# Designing a minibinder against a DUF35 protein

A site built largely from strands poses a problem in two kinds of chemistry. Exposed backbone groups need hydrogen-bond partners when water is displaced, while the mixed oily and charged side chains around them need neighbours of suitable shape and polarity. Here the site belongs to a DUF35 domain-containing protein from Alphaproteobacteria, and the binder is an 84-residue minibinder. All structures and outcomes below are computed predictions, with no experimental check.

Target sequence: MSATTIIDTAPLGALIRYTDGSPKPPARFTKKLAAWERSNGVGRLVKKEPPRAYPTWTAPASFTLHEGNFSSDGVILVTIMRSHSADSRLIFEVAEEPKPGQVLVLLDFGGNTELLHLAESIAAADLWIAREGYRNARLEIVGAEDGDRAGGADQAA

Starting binder: GKLSPEDRNLPSYWEIRKNVREIKDGGEFVKKGFILVYVDDDGDYYLEYEELEKKSDDYSEKDQKKAEKRAEKLIEKALDKILN

Structure prediction before any mutation:
């Protein structure tokens, strides 16, 4: 599917594969392999951004995939993400969507909503938030209907 | 090399975030902000700092440069993983 289809239809927390269709280089060609991995990979959809106007041009809509972290003592120090614009010529696939009962840990940051973490339960989400030190993260339960406050135990911070 | 702020809108790019924390009374860490690095396919990059909570009266230009220097070592390691 196209980048535009991902932007329009894929939920935050979806696992997205991308490819240019080229074969993987042999591992001994580390620079060629790294270049190939820029167009062939997988990440979790954490952010979508609308088109953005700049003084001399307009940026197209985009989406961002989380691809990895560097952590120490169970705390994330560095997060690695890959952004793709609506103009991308790569081929995308939704490999997996968030499952009912999973919990989206969300942050409103820079004018956008971003997924920080996909947790298996509210308790796991709360623990993750406390460990990472976020004060303003909020929770959304996957598969909850509008107005369903996830069993009424969910509290705003 | 170094990119301009407008170059982050390339067809694709990496966003690398270094978490910036402060220690509260009682030893609890609180997420203060991010050092953000936008890297194109050639390895050229742009850096900025974003705050989650505005405590800008105590944050000097020297603090920004110190944070950027510390982040560069971690970011070089991340770029190695991504590009090499």
């Amino acid at each position: 599917m196209s980048a535009t289809t991902i932007i329009d239809t894929a939920p935050l927390g979806a696992l997205i594969r991308y490819t240019d269709g080229s074969p993987k280089p042999p591992a001994r060609f580390t620079k060629k392999l790294a270049a190939w991995e820029r167009s062939n990979g997988v990440g979790r959809l954490v952010k979508k951004e609308p088109p953005r106007a700049y003084p001399t041009w307009t940026a197209p809509a985009s989406f961002t995939l989380h691809e990895g972290n560097f952590s120490s003592d169970g705390v994330i120090l560095v997060t690695i993400m890959r952004s793709h614009s609506a103009d991308s010529r790569l081929i995308f696939e939704v490999a997996e969507e968030p499952k009912p009962g999973q919990v989206l840990v969300l942050l409103d940051f820079g004018g956008n909503t971003e997924l920080l973490h996909l947790a298996e339960s509210i308790a796991a989400a709360d623990l993750w938030i406390a460990r990472e030190g976020y004060r303003n993260a909020r929770l959304e339960i996957v598969g909850a209907e509008d107005g369903d406050r996830a069993g009424g135990a969910d509290q705003a911070a | 090399g170094k990119l301009s702020p407008e170059d982050r809108n390339l067809p694709s790019y990496w966003e690398i975030r270094k978490n910036v924390r402060e220690i509260k009374d009682g030893g609890e860490f609180v997420k203060k902000g991010f050092i953000l690095v936008y890297v194109d396919d050639d390895g050229d990059y742009y850096l900025e700092y974003e705050e989650l909570e505005k405590k800008s009266d105590d944050y000097s230009e020297k603090d920004q440069k110190k944070a950027e220097k510390r982040a560069e070592k971690l970011i070089e390691k991340a770029l190695d993983k991504i590009l090499n």

Each variant is made from the running best, initially the starting binder, and compared with it. Edits are always to the binder, and target residues are marked as such.

## Around target Ile80 and Arg82

Q: Would glutamate in place of Trp14 tighten or loosen the grip on the target?

A: Loosen it, by prediction. Trp14, on the binder's first strand, rests against target Ile80 and Arg82. With glutamate, no reliable bound arrangement emerges, and the edit is dropped. An acid might seem a natural partner for arginine, but the result suggests that charge cannot replace the broad packing surface of a ring here.

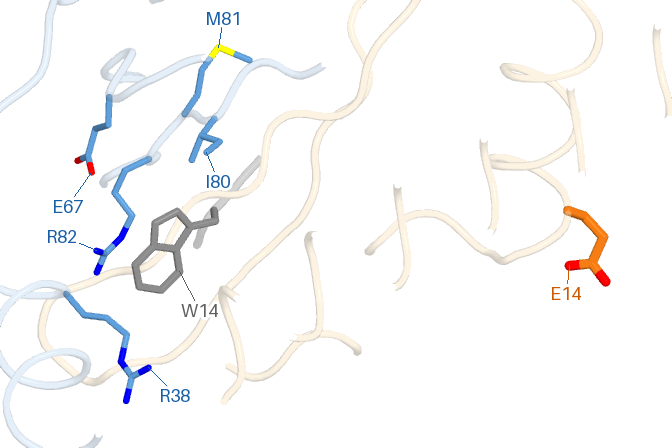
Glutamate (new, orange) in place of Trp14 (old, gray), laid onto the earlier pose, with target Arg38, Ile80 and Arg82 in blue. Each close-up shows one of several predicted models, with close polar atoms joined by dashes; the description keeps to bonds found in a majority of the models.

Q: What would you expect from glutamate in place of Asp41?

A: Expect roughly unchanged binding. In this binder loop, aspartate only grazes target Arg82, whereas the longer glutamate forms a salt bridge with it. Meanwhile, binder Asn19 loses its packing against target Leu77. The changes may offset each other, or the ion pair may be worth little in competition with water. Asp41 stays.

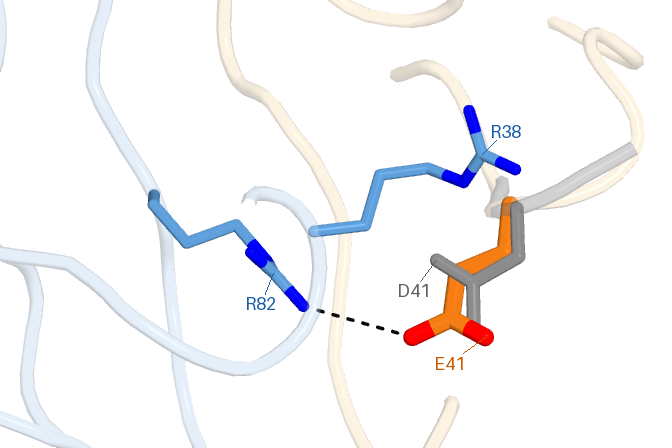
Glutamate in place of Asp41, with target Arg38 and Arg82.

Q: How does the variant with leucine in place of Ile82 fare against the running best?

A: It fares about equally in the prediction. Ile82, near the end of the binder's helix, hardly reaches target Ile80, while leucine settles against it. Rearranging a hydrocarbon side chain of the same size brings closer contact but no clear benefit, so isoleucine remains.

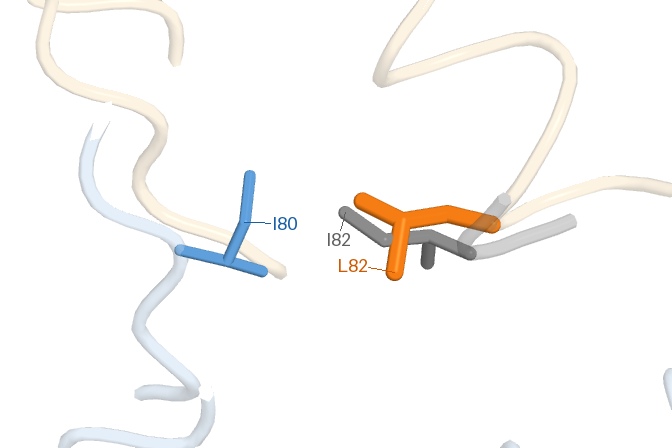
Leucine in place of Ile82, with target Ile80.

Q: Which is predicted to bind more tightly, the running best or the variant with glycine in place of Ile82?

A: The running best. Although Ile82 only brushes target Ile80, the glycine variant cannot be placed on the target with confidence. Glycine removes the side chain and favors helices poorly. Since leucine is tolerated, the position plausibly needs helix support, some hydrophobic bulk, or both.

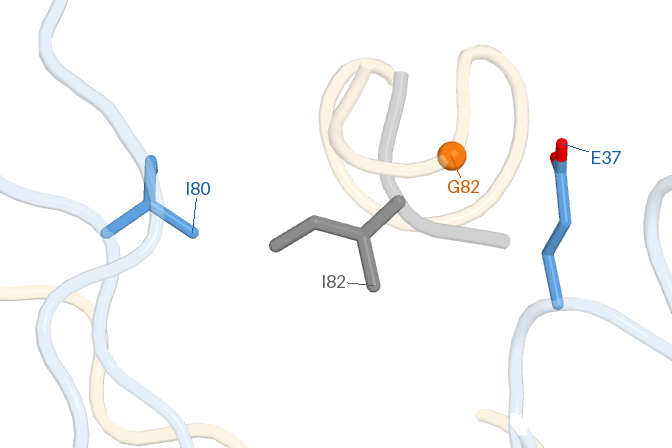
Glycine in place of Ile82, with target Glu37 and Ile80.

Q: Do threonine in place of Trp14, leucine in place of Arg17 and tryptophan in place of Asp41 together impair binding?

A: Yes, predicted binding is impaired, and none is kept. No dependable complex emerges. The edits remove the ring lying against target Ile80 and Arg82, remove the charge that pairs with target Glu114, and add bulk to a loop near target Arg82. Any of these could be responsible.

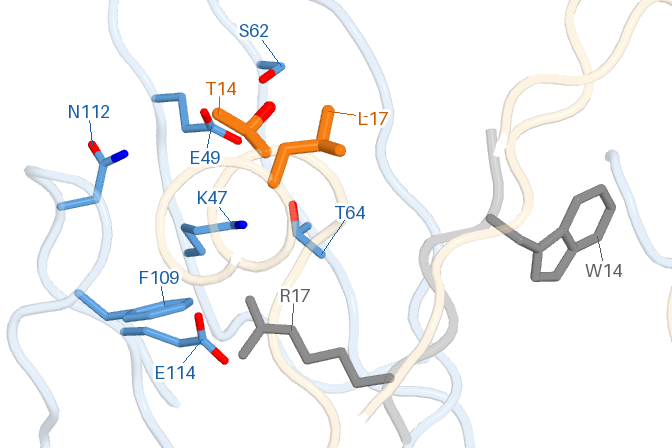
Threonine in place of Trp14 and leucine in place of Arg17, laid onto the earlier pose, with target residues including Lys47 and Glu114.

Q: True or false: with lysine in place of Tyr13 and tyrosine in place of Trp14, the binder no longer binds as well as the running best.

A: False; it is predicted to bind far better, and becomes the running best. Lys13 preserves the backbone hydrogen bond and packing with target Ser83. Tyr14 still lies against target Ile80 and Arg82, but also meets target Arg38 and hydrogen-bonds to target Arg82. A ring with a polar tip plausibly suits this partly oily, partly charged patch.

The whole binder also shifts. Its Ser12 and Val39 now contact target Arg38, and its Val20 meets target Ile76. It gives up Asn9's packing against target Trp57, Pro11's backbone bond to target Ser85, and Glu15's salt bridge to target Lys47. This comparison cannot divide the credit between the edits.

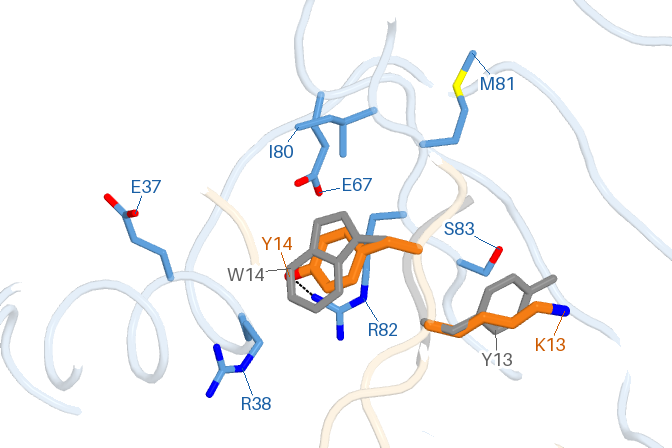
Lysine in place of Tyr13 and tyrosine in place of Trp14, with target residues including Arg38, Ile80, Arg82 and Ser83.

## The binder's helix and opening loop

Q: Would leucine in place of Ala71 tighten or loosen the grip?

A: Tighten it, as modelled, and the edit is carried forward. From the helix, alanine scarcely reaches target Ile76 and Val78. Leucine extends onto target Ile76, probably shielding more hydrocarbon from water. Elsewhere, binder Lys81 gains packing against target Ile80, while binder Ile75 loses it against target Val78.

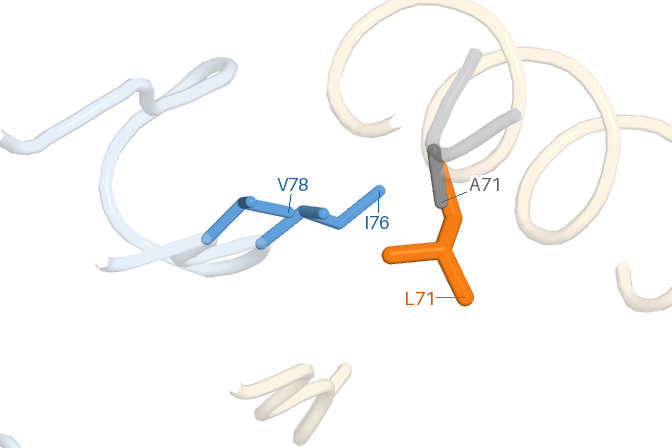
Leucine in place of Ala71, with target Ile76 and Val78.

Q: What would you expect from aspartate in place of Pro11 together with leucine in place of Ala67?

A: Expect much weaker binding, so the running best stands. Pro11, in the opening loop, has no lasting target contact, and Ala67, on the helix, just skims target Ile76. The variant has no trustworthy placement, and those sparse earlier contacts do not explain why.

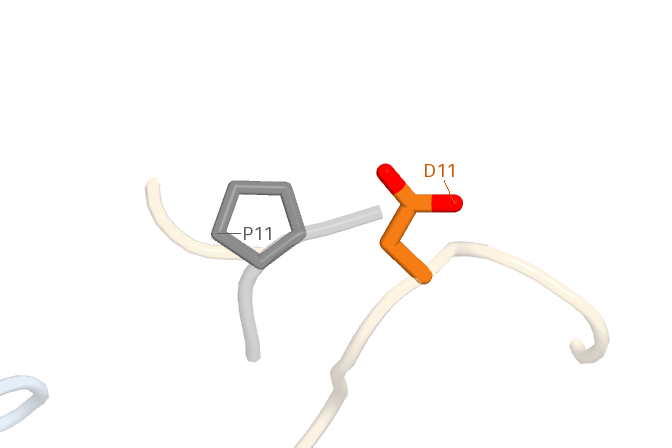
Aspartate in place of Pro11, laid onto the earlier pose, with no target residue close enough to draw.

## The paired strand and its surroundings

Q: How does the variant with tyrosine in place of Lys13 and tyrosine in place of Lys18 fare?

A: About equally, by prediction, and it is not adopted. Tyr13 keeps the backbone bond to target Ser83 and adds packing there. Tyr18 grazes target Leu77, as lysine does, and also target Val78. Binder Pro11 gains hydrogen bonding to target Ser85 and binder Ser12 meets target His84, without evident benefit.

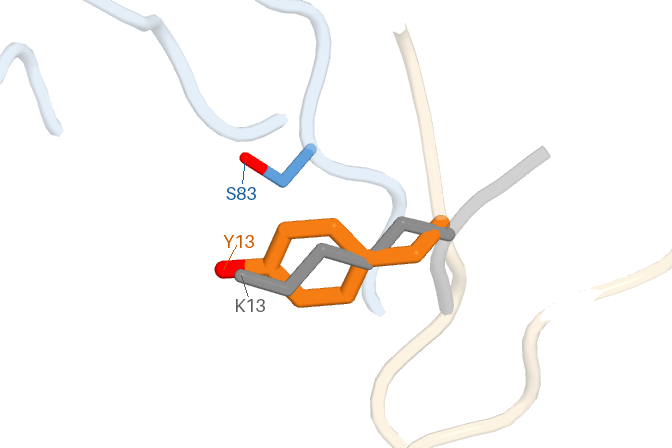
Tyrosine in place of Lys13, with target Ser83.

Q: Which is predicted to bind more tightly, the running best or the variant with only tyrosine in place of Lys13?

A: The running best, by a wide margin. Lys13 bonds to target Ser83 through its backbone, which tyrosine could also do, yet this reversal yields no convincing complex. Lysine therefore seems to matter for reasons the contacts do not reveal. The preceding variant differs only by Tyr18, which apparently compensates for its loss.

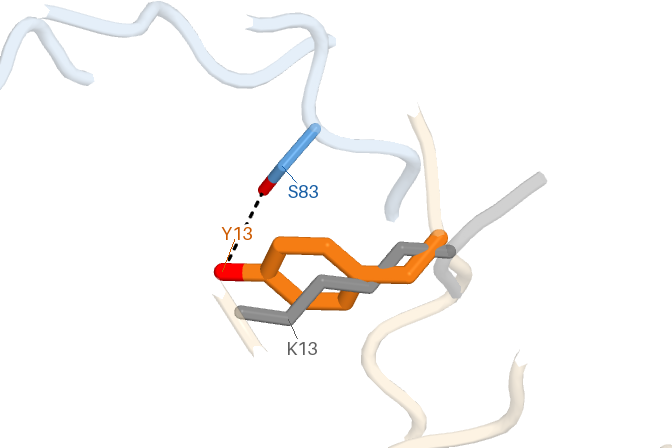
Tyrosine in place of Lys13 as a lone edit, with target Ser83.

Q: Does glutamate in place of Pro5 impair binding?

A: No; predicted binding is left intact. Neither residue makes a persistent target contact from this part of the opening loop, which may be why added charge and flexibility matter little. Pro5 is retained.

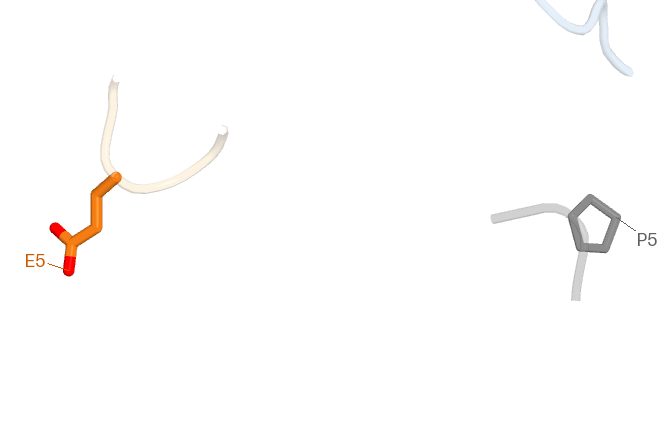
Glutamate in place of Pro5, with the old binder laid onto the new pose and no target residue close enough to draw.

Q: True or false: with lysine in place of Arg8, tyrosine in place of Lys13 and tyrosine in place of Asn19, the binder no longer binds as well as the running best.

A: True; it is predicted to bind far less well, and is set aside. Lys8 gains packing against target Trp57, Tyr13 adds packing against target Ser83, and positions 13 and 19 keep their backbone bonds to target Ser83 and Leu77. Contacts with target His84 and Ser85 appear too. None of this explains the loss, although Tyr13 is a suspect given its effect alone.

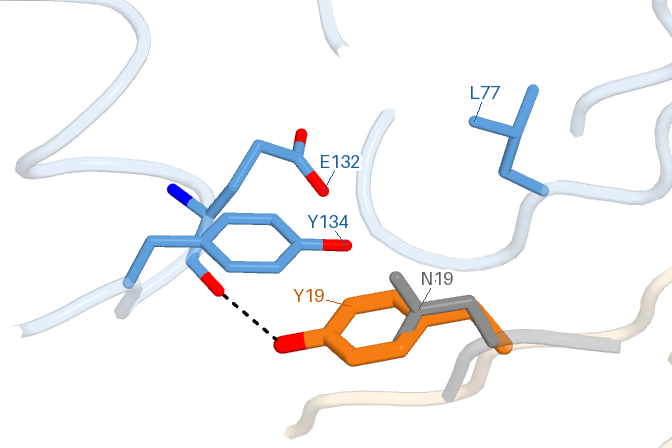
Tyrosine in place of Asn19, with target Leu77, Glu132 and Tyr134.

Q: Would valine in place of Asn19, tryptophan in place of Gly43 and phenylalanine in place of Ala67 tighten or loosen the grip?

A: Loosen it greatly, as modelled, so the edits are discarded. In the running best, Asn19 pairs its backbone with target Leu77, Gly43 on the third strand lightly touches target Arg38, and Ala67 skims target Ile76. The variant finds no reliable fit. The large rings might crowd the interface or disturb the fold, but no edit is isolated.

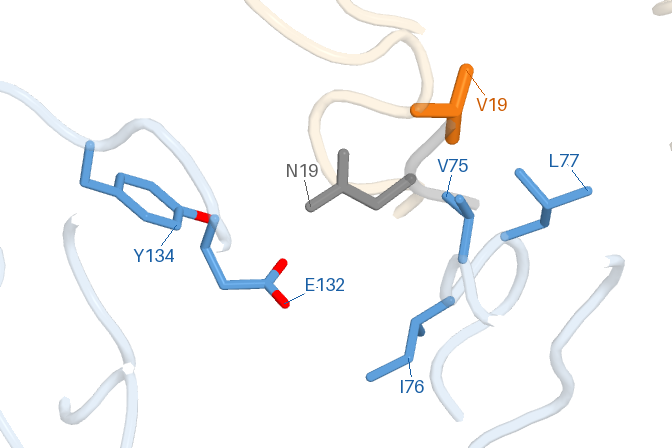
Valine in place of Asn19, with target residues including Ile76, Leu77 and Glu132.

Q: What would you expect from alanine in place of Pro5, arginine in place of Glu15 and alanine in place of Leu83?

A: Expect much weaker binding; the running best is unchanged. Pro5 has no regular target partner, Glu15 pairs its backbone with target Met81, and Leu83 on the helix brushes target Ala34 and Arg38. The variant's placement is too uncertain to read. Arg15 could be repelled by target Lys47, the partner of Glu15 in the starting design, though the other edits may contribute.

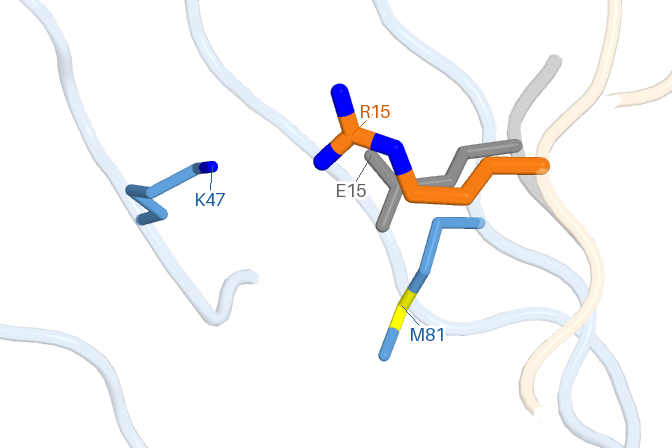
Arginine in place of Glu15, laid onto the earlier pose, with target Lys47 and Met81.

## Around target Phe70, Ile76 and Leu77

Q: How does the variant with aspartate in place of Pro11, tyrosine in place of Lys18 and leucine in place of Ala67 fare?

A: It fares better in the prediction and becomes the running best. Leu67 lies against target Ile76, which alanine hardly reaches, while Asp11 only grazes target Arg82 and Tyr18 only grazes target Leu77 and Val78. Binder Glu15 gains packing against target Met81, and binder Asn19 gains hydrogen bonds to target Glu132.

Without Tyr18, the same edits at positions 11 and 67 fare far worse, so Tyr18 makes the difference in this combination. Its slight contacts do not explain that. Tyrosine favors strands and may steady this one, which would also fit its apparent compensation for losing Lys13.

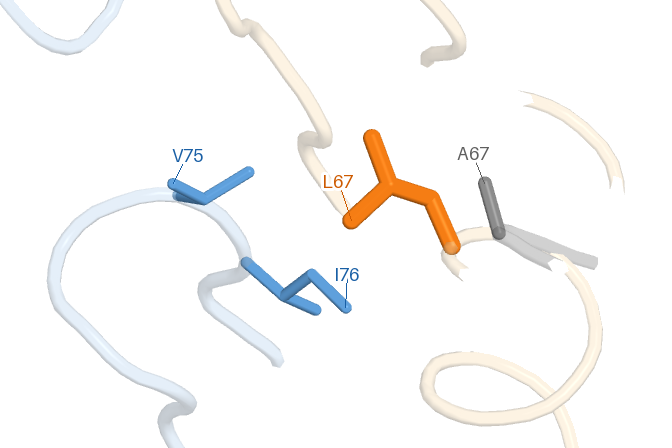
Leucine in place of Ala67, with target Val75 and Ile76.

Q: Which is predicted to bind more tightly, the running best or the variant with threonine in place of Asn19?

A: Neither; they look equivalent, and Asn19 stays. Threonine keeps the backbone bond to target Leu77 but loses the hydrogen bonds to target Glu132. Binder Glu15 and Arg21 also lose their packing against target Met81 and Gly133, respectively. These contacts may be dispensable, or threonine's preference for strands may offset their loss.

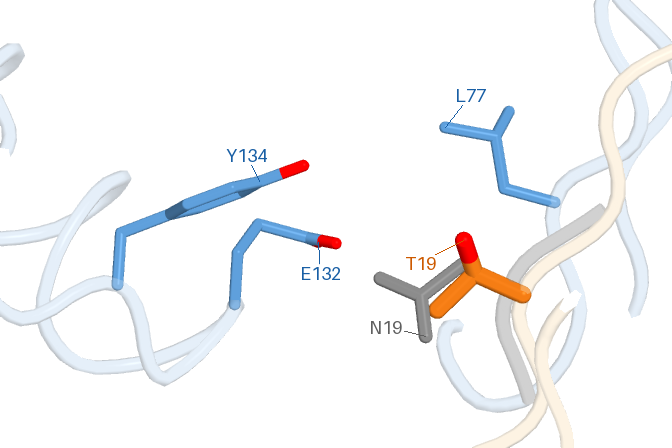
Threonine in place of Asn19, with target Leu77, Glu132 and Tyr134.

Q: Do serine in place of Asp11 and isoleucine in place of Lys77 impair binding?

A: No; predicted binding is about the same, and neither edit is adopted. Ser11 gives up a glancing contact with target Arg82. On the helix, Ile77 rests against target Phe70 just as lysine does, suggesting that lysine's hydrocarbon stem already provides adequate packing.

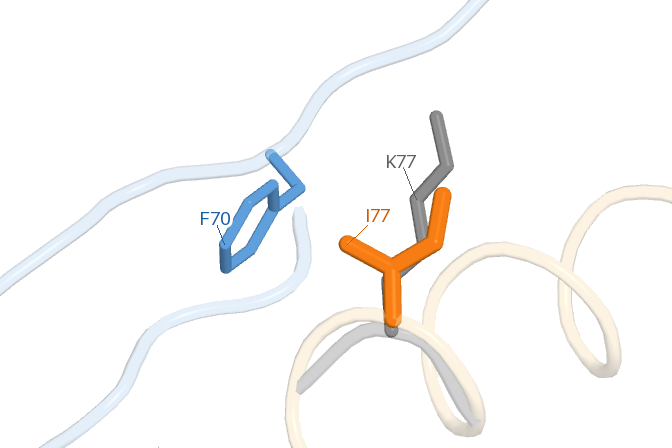
Isoleucine in place of Lys77, with target Phe70.

## The whole interface

The best design overall carries Asp11, Lys13, Tyr14, Tyr18, Leu67 and Leu71, and is predicted to bind far better than the starting binder.

Final binder: GKLSPEDRNLDSKYEIRYNVREIKDGGEFVKKGFILVYVDDDGDYYLEYEELEKKSDDYSEKDQKKLEKRLEKLIEKALDKILN

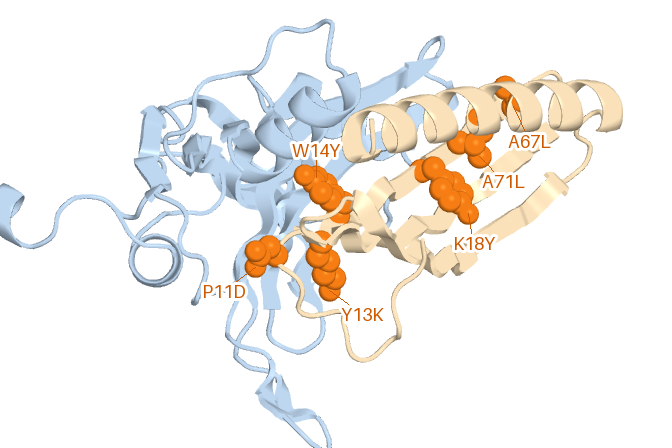
The final complex, with the target pale blue, the binder pale orange and side chains that differ from the start as orange spheres.

The predictions favor a binder strand that pairs with the target's, joining the backbone at positions 13, 15, 17, 19 and 21 to target Ser83, Met81, Thr79, Leu77 and Val75. Along it, they favor lysine at 13 together with tyrosine at 14, whose ring meets target Arg38 and Arg82. Arg17 supplies a salt bridge to target Glu114, position 19 accepts asparagine or threonine, and Tyr18 helps in combinations despite little direct contact.

From the helix, they favor hydrocarbon covering target Phe70, Ile76, Val78 and Ile80. Binder Leu67, Leu74, Ala78 and Ile82 provide it, along with Lys77 and Lys81, presumably through their stems. Leucine at 71 helps when introduced, although it is not among the final design's main contacts.

The predictions argue against glutamate at 14, glycine at 82 and a return to tyrosine at 13 without Tyr18. Arginine at 15 and large rings at 19, 43 or 67 are also suspect, though they appear only in combined edits. Above all, the predictions favor combinations that preserve both strand pairing and helix packing, since an extra contact alone is no assurance of a better design.